Minibinder mutations against a DUF4351 domain-containing protein

The target is a DUF4351 domain-containing protein from Halanaerobium saccharolyticum.

Target sequence: MREEGKLAGKKEGIREGFLDGRKEGKKEELIETIVRLTTKKLEINSLSPKLEEKLDNTELRTLKIIRDNLLTIESLEDLEEYLN

Starting binder sequence: MTEEEIKARKEWYKILKERLEEIVKELKKDPGIDLKKVAKELIEFAGEEFKRVAGNLDLADYFADDVMTAAAEVQISEGLLSVKWFKAIKEAL

Structure prediction before any mutation:
């Protein structure tokens, strides 16, 4: 339920930052989406802090590629191959 | 993002998810359906609704991303893991 995060999830950095904040907001939203949908698909509770840190350091272009290939991710190892 | 933009984007996303859920039901019933045609119709519908709900707001750069996110969410939730459908949507964008 990604949409519940929009209303209650005033995520850090989505307020008031127009140009740079919008790009950073998109990155953080996409990371949250990848975490939520991957954990749901793999039937696990969460990703490790190390894996989330890797996601945080991943550029927006790569995050979009991961989202577009979520259906082929069958393990955490599959996800990690995008992140190096 | 302003409160008005958040509300409009949330409303459009809900509309988009509902249409995607309907399409997934049709895909399950008719495996021979023309996915490229259905994807083009989805994007046309999504664009018309976006124009109605958010056309006067600076949200156009969210359109494609929200479509792909909603498509992934609906497929994972409904258990339809069709890479071909997902690809058809992306190509229609």
């Amino acid at each position: 339920m990604r949409e519940e995060g929009k209303l209650a999830g005033k995520k850090e950095g989505i307020r008031e930052g127009f140009l740079d904040g919008r790009k950073e907001g998109k990155k953080e939203e996409l990371i949250e989406t990848i975490v939520r949908l991957t954990t749901k698909k793999l039937e696990i509770n969460s990703l490790s802090p190390k894996l989330e840190e890797k996601l945080d350091n991943t550029e927006l272009r790569t995050l979009k590629i991961i989202r577009d290939n979520l259906l082929t991710i069958e393990s955490l190892e599959d996800l990690e191959e995008y992140l190096n | 993002m302003t409160e008005e933009e958040i509300k409009a984007r949330k409303e459009w996303y809900k509309i988009l998810k509902e249409r995607l859920e309907e399409i997934v039901k049709e895909l399950k019933k008719d495996p021979g359906i023309d996915l490229k045609k259905v994807a083009k119709e989805l994007i046309e519908f999504a664009g018309e609704e976006f124009k109605r709900v958010a056309g006067n707001l600076d949200l156009a750069d969210y359109f494609a991303d929200d479509v792909m996110t909603a498509a992934a969410e609906v497929q994972i939730s409904e258990g339809l893991l069709s890479v071909k459908w997902f690809k058809a949507i992306k190509e229609a964008l």

Every structure and outcome here is a computed prediction, and no binding has been measured.

1. R9D replaces an arginine in the binder's first helix that forms a salt bridge with target E29. The modelled interface deteriorates. D9 finds no steady partner, the pose shifts, and binder Y62 comes off target R22 and K26. A short acid probably cannot stand in for a long basic side chain opposite a glutamate. The starting design remains the running best.

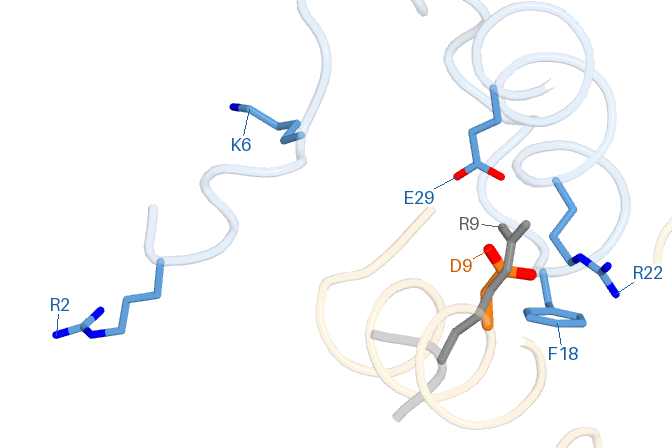
R9D near target F18, R22 and E29, with the old side chain in gray, the new one in orange and target residues in blue. These views use one predicted model apiece and draw its polar contacts as dashes; the text counts only contacts that most of the models share.

2. I76E changes a residue in the binder's third helix that rests against target L37, K40 and K41. The modelled interface deteriorates sharply, and the mutation is dropped. The mutant cannot be placed on the target with confidence. Despite the nearby lysines, the site probably needs a hydrophobic group against the leucine and the lysines' carbon chains.

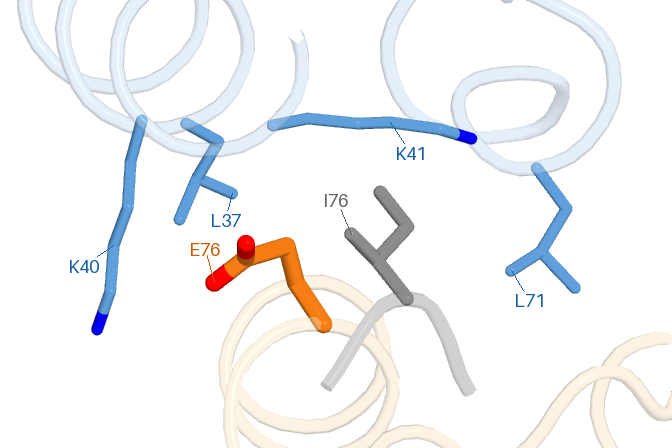
I76E with target L37, K40, K41 and L71.

3. E5W and R9E alter first-helix residues that form salt bridges with target R22 and E29, respectively. A large deterioration of the modelled interface follows, and neither is kept. Both new side chains lack steady contacts, and binder D61 loses its salt bridge to target K26. Losing the charge pairs is a plausible cause, though the effects of the mutations cannot be separated.

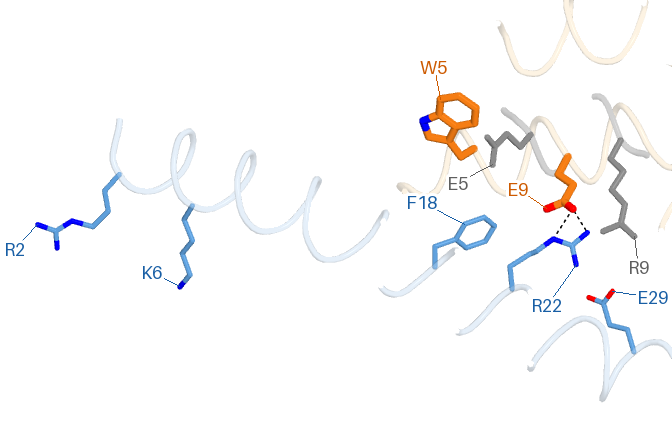
E5W and R9E near target F18, R22 and E29.

4. F86L shrinks a side chain in the binder's fourth helix that lies against target D68 and L71. The modelled interface improves, making this mutant the running best. L86 holds on to L71 alone, while binder R9, K10 and Y13 now meet target F18. Leucine may fit beside L71 more easily than the ring does, although that does not directly explain the gains along the first helix.

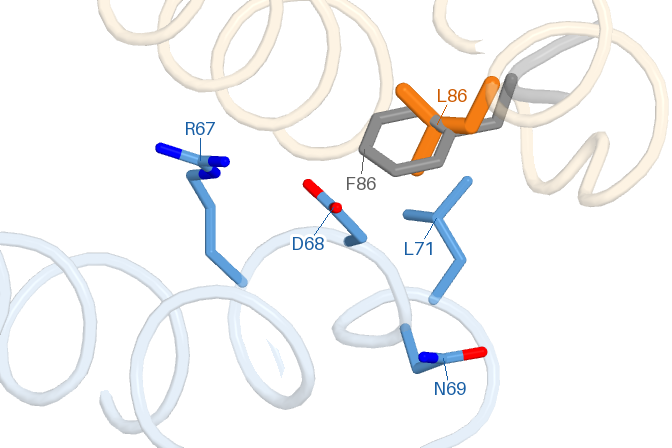
F86L with target R67, D68 and L71.

5. Y13F and T69N come together. Binder Y13 lies against target F18, while T69, in the third helix, only grazes target T33, L37 and R67. The modelled interface is essentially unchanged, so the running best stands. N69 makes a hydrogen bond to R67, but F13 has no steady contact and binder L86 leaves target L71. The gain and the losses may offset each other.

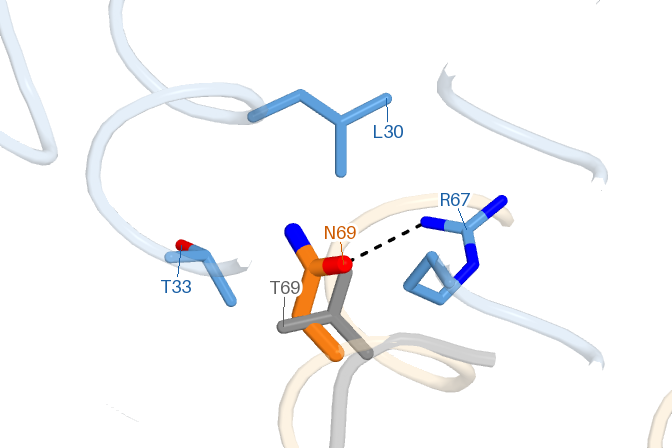
T69N with target L30, T33 and R67.

6. M68Q swaps a third-helix methionine that leans on target R67 and D68. The modelled interface deteriorates markedly, and methionine stays. Q68 only brushes those residues, and the first helix loses its contacts with target F18. Glutamine is similar in length but polar, so the site appears to depend on nonpolar packing, probably along the arginine's carbon chain.

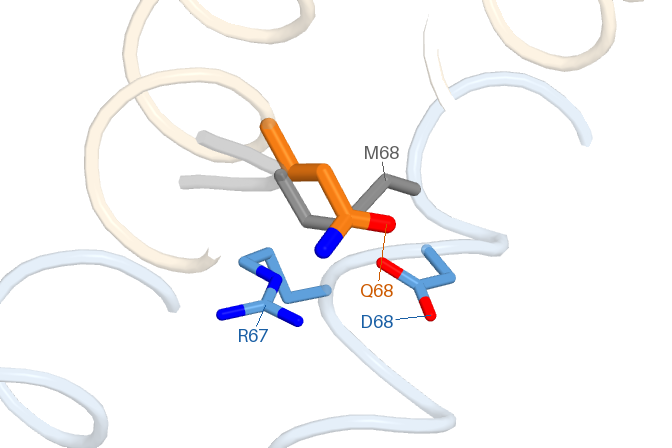
M68Q with target R67 and D68.

7. R9N removes the binder arginine that now both touches target F18 and pairs with E29. The result is a much poorer modelled interface, and the mutation is discarded. N9 merely skims target R22, and the salt bridge from binder D61 to target K26 disappears. Since a neutral replacement suffers as the acidic ones do, the likely common problem is loss of arginine's reach and positive charge.

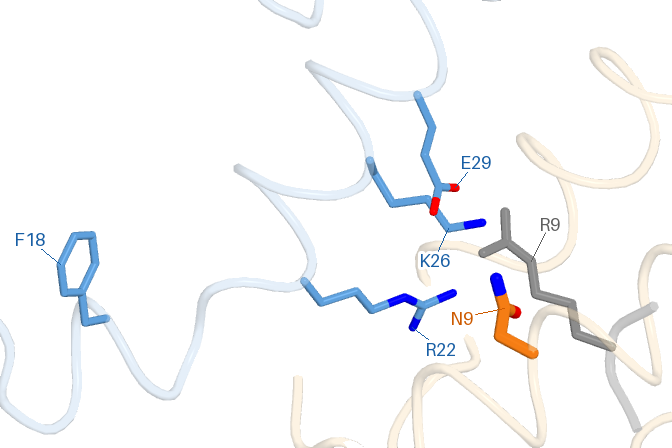
R9N with target F18, R22, K26 and E29.

8. T69N is paired with Q75L, both in the third helix. Binder T69 makes only glancing contact with target T33, L37 and R67, and Q75 sits against target L71. The modelled interface improves, and both mutations enter the running best. N69 packs against T33 and R67 and hydrogen-bonds to R67, while L75 keeps the L71 contact. An amide suits the arginine and a leucine suits L71, but neither mutation is tested alone, so the credit belongs to the pair.

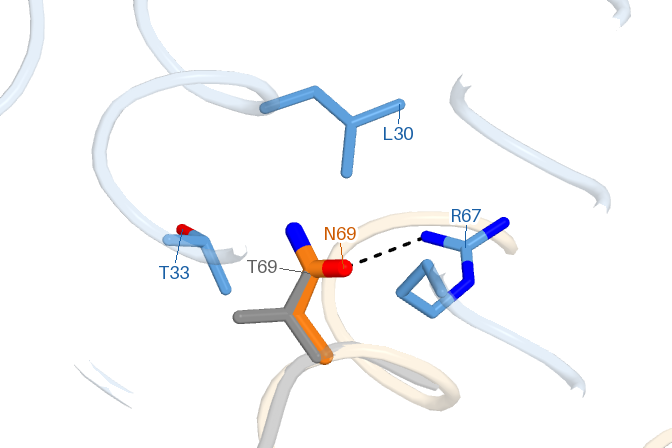
T69N with target L30, T33 and R67.

9. A72L enlarges a third-helix residue that scarcely reaches target L37. This improves the modelled interface and gives a new running best. L72 nestles against target R67 and L71, while binder L75 eases away from L71. The leucine probably fills space that alanine leaves open, covering nonpolar parts of both target side chains.

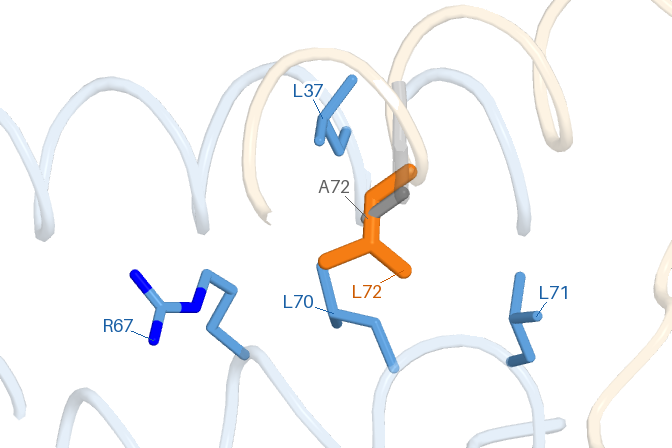
A72L with target L37, R67, L70 and L71.

10. D58N neutralizes a binder loop residue that has a backbone hydrogen bond with target R22. The modelled interface holds about level, and D58 is retained. N58 makes the same bond, though binder N69 slips off target T33. An interaction through the backbone probably has little need of the side chain's charge.

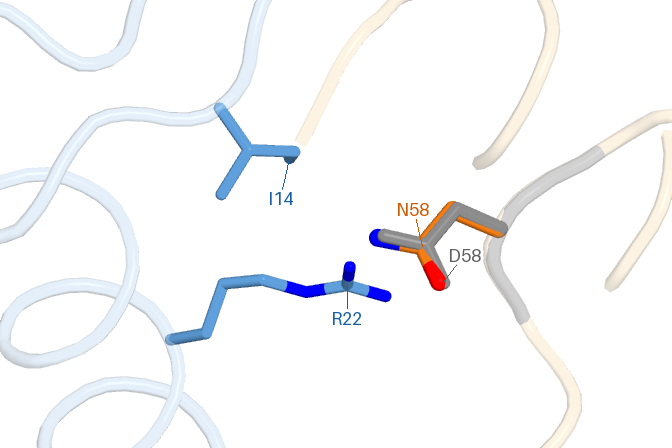
D58N with target I14 and R22, the old binder superimposed on the new pose.

11. L72Q puts a polar side chain where the binder's leucine meets target R67 and L71. The modelled interface deteriorates, so leucine stays. Q72 still lies against R67 and forms hydrogen bonds to the backbone of target R67 and D68, but it gives up L71. Together with the alanine comparison, this suggests that hydrophobic bulk is worth more here than added hydrogen bonds.

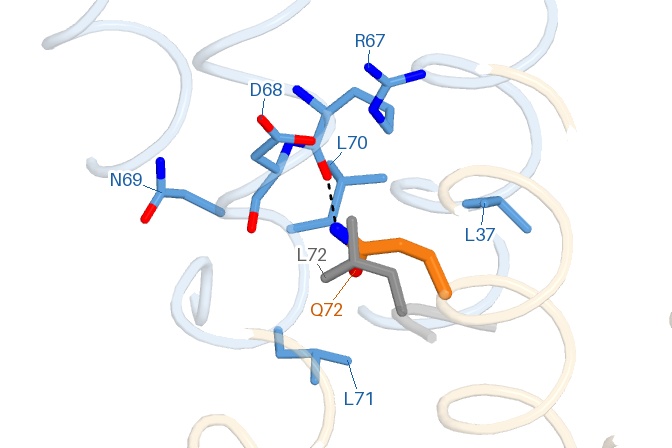
L72Q with target L37, R67, D68, L70 and L71.

12. L81I changes the branching of a binder loop residue that touches target K41. Little changes in the quality of the modelled interface, and the mutation is not carried forward. I81 contacts target L71 instead, as does binder L75. One nonpolar contact seems to substitute for another.

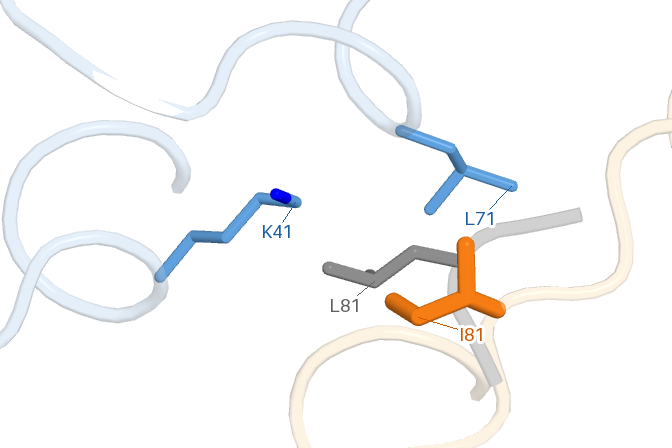
L81I with target K41 and L71.

13. I76Y introduces an aromatic ring where the binder's isoleucine packs among target L37, K40, K41 and L71. The modelled interface deteriorates severely, and the running best is unchanged. Y76 keeps L37, K41 and L71 and hydrogen-bonds to the backbone of target L70. However, the pose moves, binder L81 leaves K41, and binder D66 ends up near the like-charged target E29. Considering glutamate's result too, the site seems to need a side chain that is both compact and nonpolar.

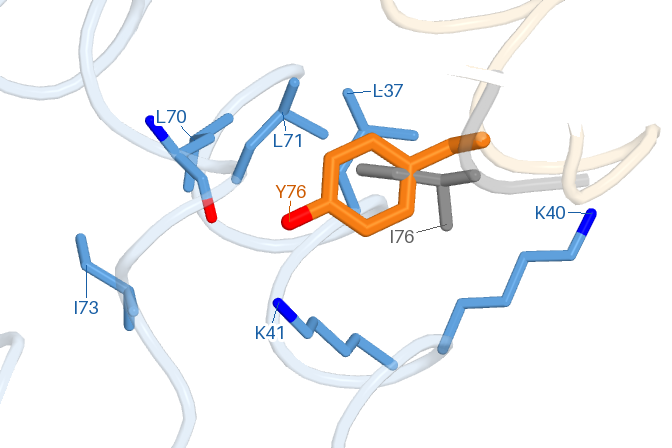
I76Y with target L37, K40, K41, L70 and L71.

14. L75R adds a positive charge at a binder position now only lightly in touch with target L71. The modelled interface suffers a large deterioration, and L75 remains. R75 is just as marginal a contact, yet the pose shifts, binder D61 loses its salt bridges to target R22 and K26, and binder Y62 leaves R22. The local contacts do not explain so large an effect.

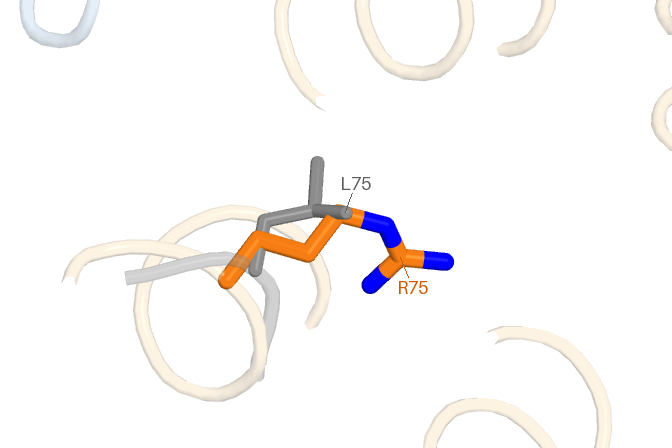
L75R with the old binder superimposed on the new pose and no target residue near enough to draw.

15. D61F is combined with S82G. In the third helix, binder D61 forms salt bridges with target R22 and K26 and a backbone hydrogen bond with K26, while the loop residue S82 grazes target L71. The modelled interface deteriorates, and both mutations are set aside. F61 lies against target R22, K23 and K26 and keeps the backbone bond, G82 still grazes L71, and the pose shifts. Packing may be a poor trade for charge pairing on this basic patch, but a more flexible loop could also contribute.

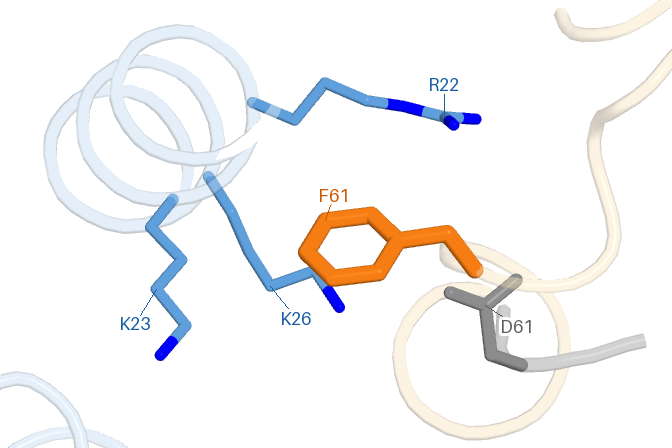
D61F with target R22, K23 and K26.

16. E5D shortens the binder glutamate paired with target R22, and D65V removes the third-helix acid that bridges target K64 and R67. The modelled interface deteriorates drastically, and neither is adopted. No reliable binding pose emerges. Valine cannot pair with the basic residues, which makes D65V a reasonable suspect, but it is not tested apart from E5D.

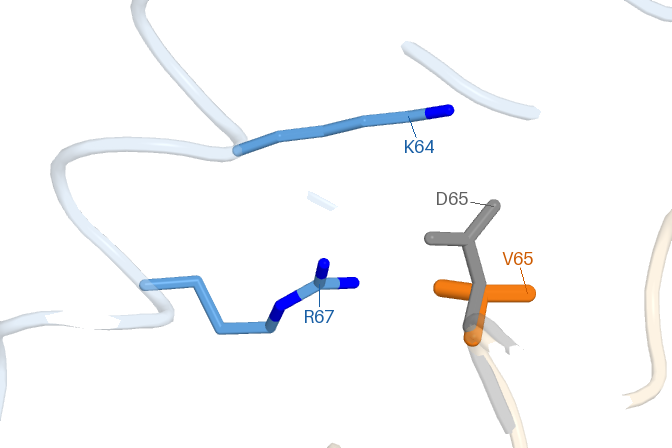
D65V with target K64 and R67, the mutant superimposed on the earlier design's pose.

17. M1Q and D58S change the binder's first residue, which brushes target D20, and the loop residue with a backbone hydrogen bond to target R22. The modelled interface is about as good as before, and the running best stays. Q1 has no steady contact, and S58 preserves the backbone bond. Binder Y62 gains a hydrogen bond to R22 as binder E5 loses its salt bridge there. Side-chain identity at position 58 again seems to matter little.

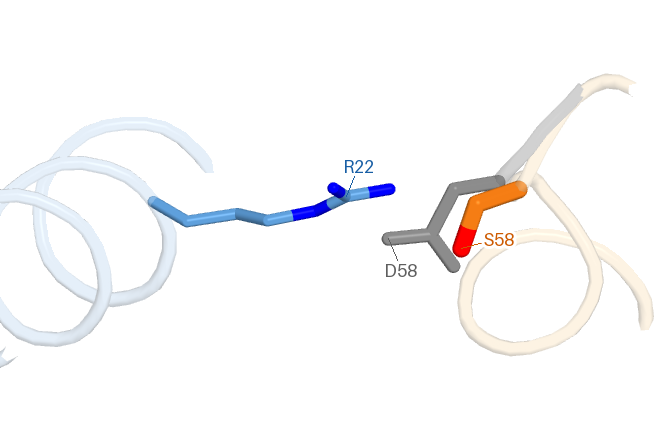
D58S with target R22.

18. D61E lengthens the binder acid that pairs with target R22 and K26. There is no appreciable change in the modelled interface, and aspartate is kept. E61 packs against K26 and retains that salt bridge, but loses the R22 bridge and the backbone hydrogen bond. A negative charge within reach of K26 may be enough.

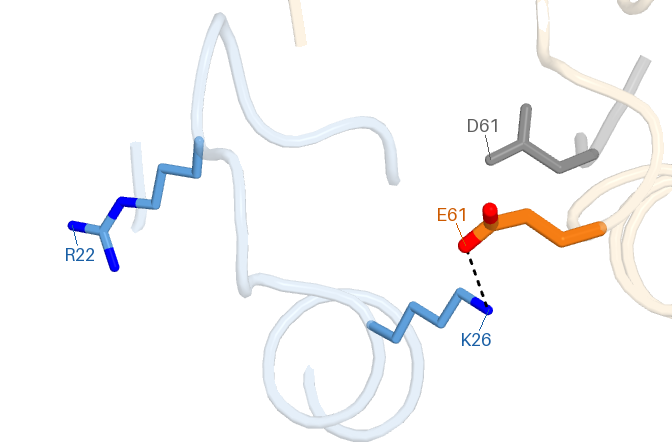
D61E with target R22 and K26.

19. E73V replaces a third-helix glutamate that forms a salt bridge with target R36 and rests on L37. The modelled interface deteriorates, and the mutation is left out. V73 touches target I14 and L37 in a shifted pose, where binder E5, D58 and D61 all lose their bonds to target R22. The R36 salt bridge probably helps hold the helix in register, which nonpolar contact alone may not do.

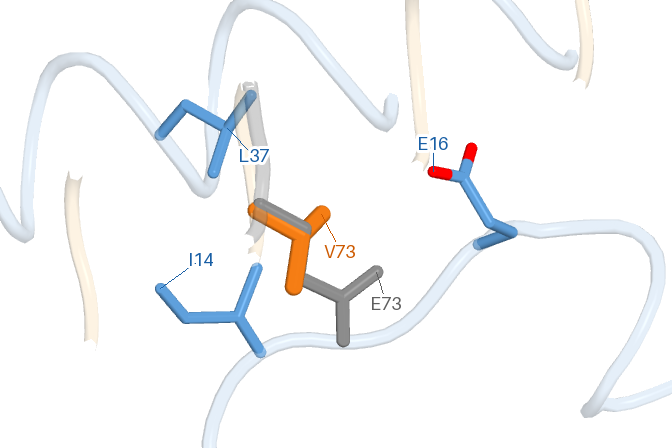
E73V with target I14, E16 and L37, the old binder superimposed on the new pose.

The overall best is mutant 9, which carries T69N, A72L, Q75L and F86L. Its modelled interface is greatly improved over the start and is predicted with confidence.

Final binder sequence: MTEEEIKARKEWYKILKERLEEIVKELKKDPGIDLKKVAKELIEFAGEEFKRVAGNLDLADYFADDVMNAALEVLISEGLLSVKWLKAIKEAL

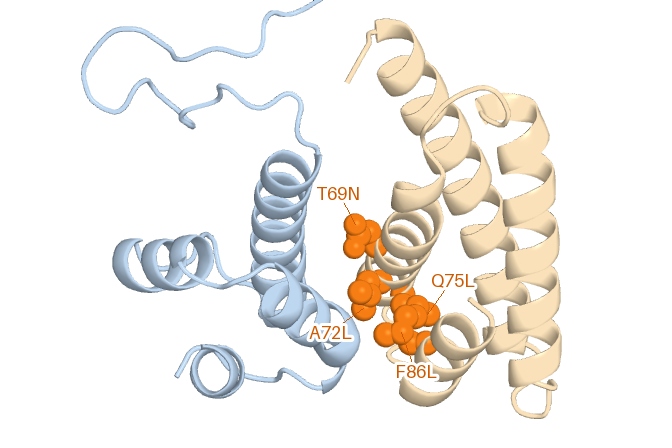
The final complex, with the target in pale blue, the binder in pale orange and the side chains that differ from the start as orange spheres.

The predictions favor a binder whose third helix carries most of the interface, with medium-sized hydrophobic side chains against target L37, L71 and the carbon chains of K40, K41 and R67. Binder M68, L72 and I76 supply this packing, supported by L81 in the loop and L86 in the fourth helix, where leucine is preferred to phenylalanine. N69, which hydrogen-bonds to target R67, and L75 are favored as a pair.

Around that core, the predictions favor complementary charges. Binder R9 reaches target E29, and binder E73 pairs with target R36. An acid at binder position 61, either aspartate or glutamate, suits target K26, against which binder Y62 also packs. Binder D65 bridges target K64 and R67, though its importance is inferred only from a double mutant. Position 58 tolerates asparagine or serine, and position 81 tolerates isoleucine.

The changes to avoid, according to the predictions, are glutamine at binder position 68 or 72, a charged or bulky aromatic residue at 76, arginine at 75, and loss of R9 or E73. New hydrogen bonds at 72 and 76 do not make up for disturbing the hydrophobic fit.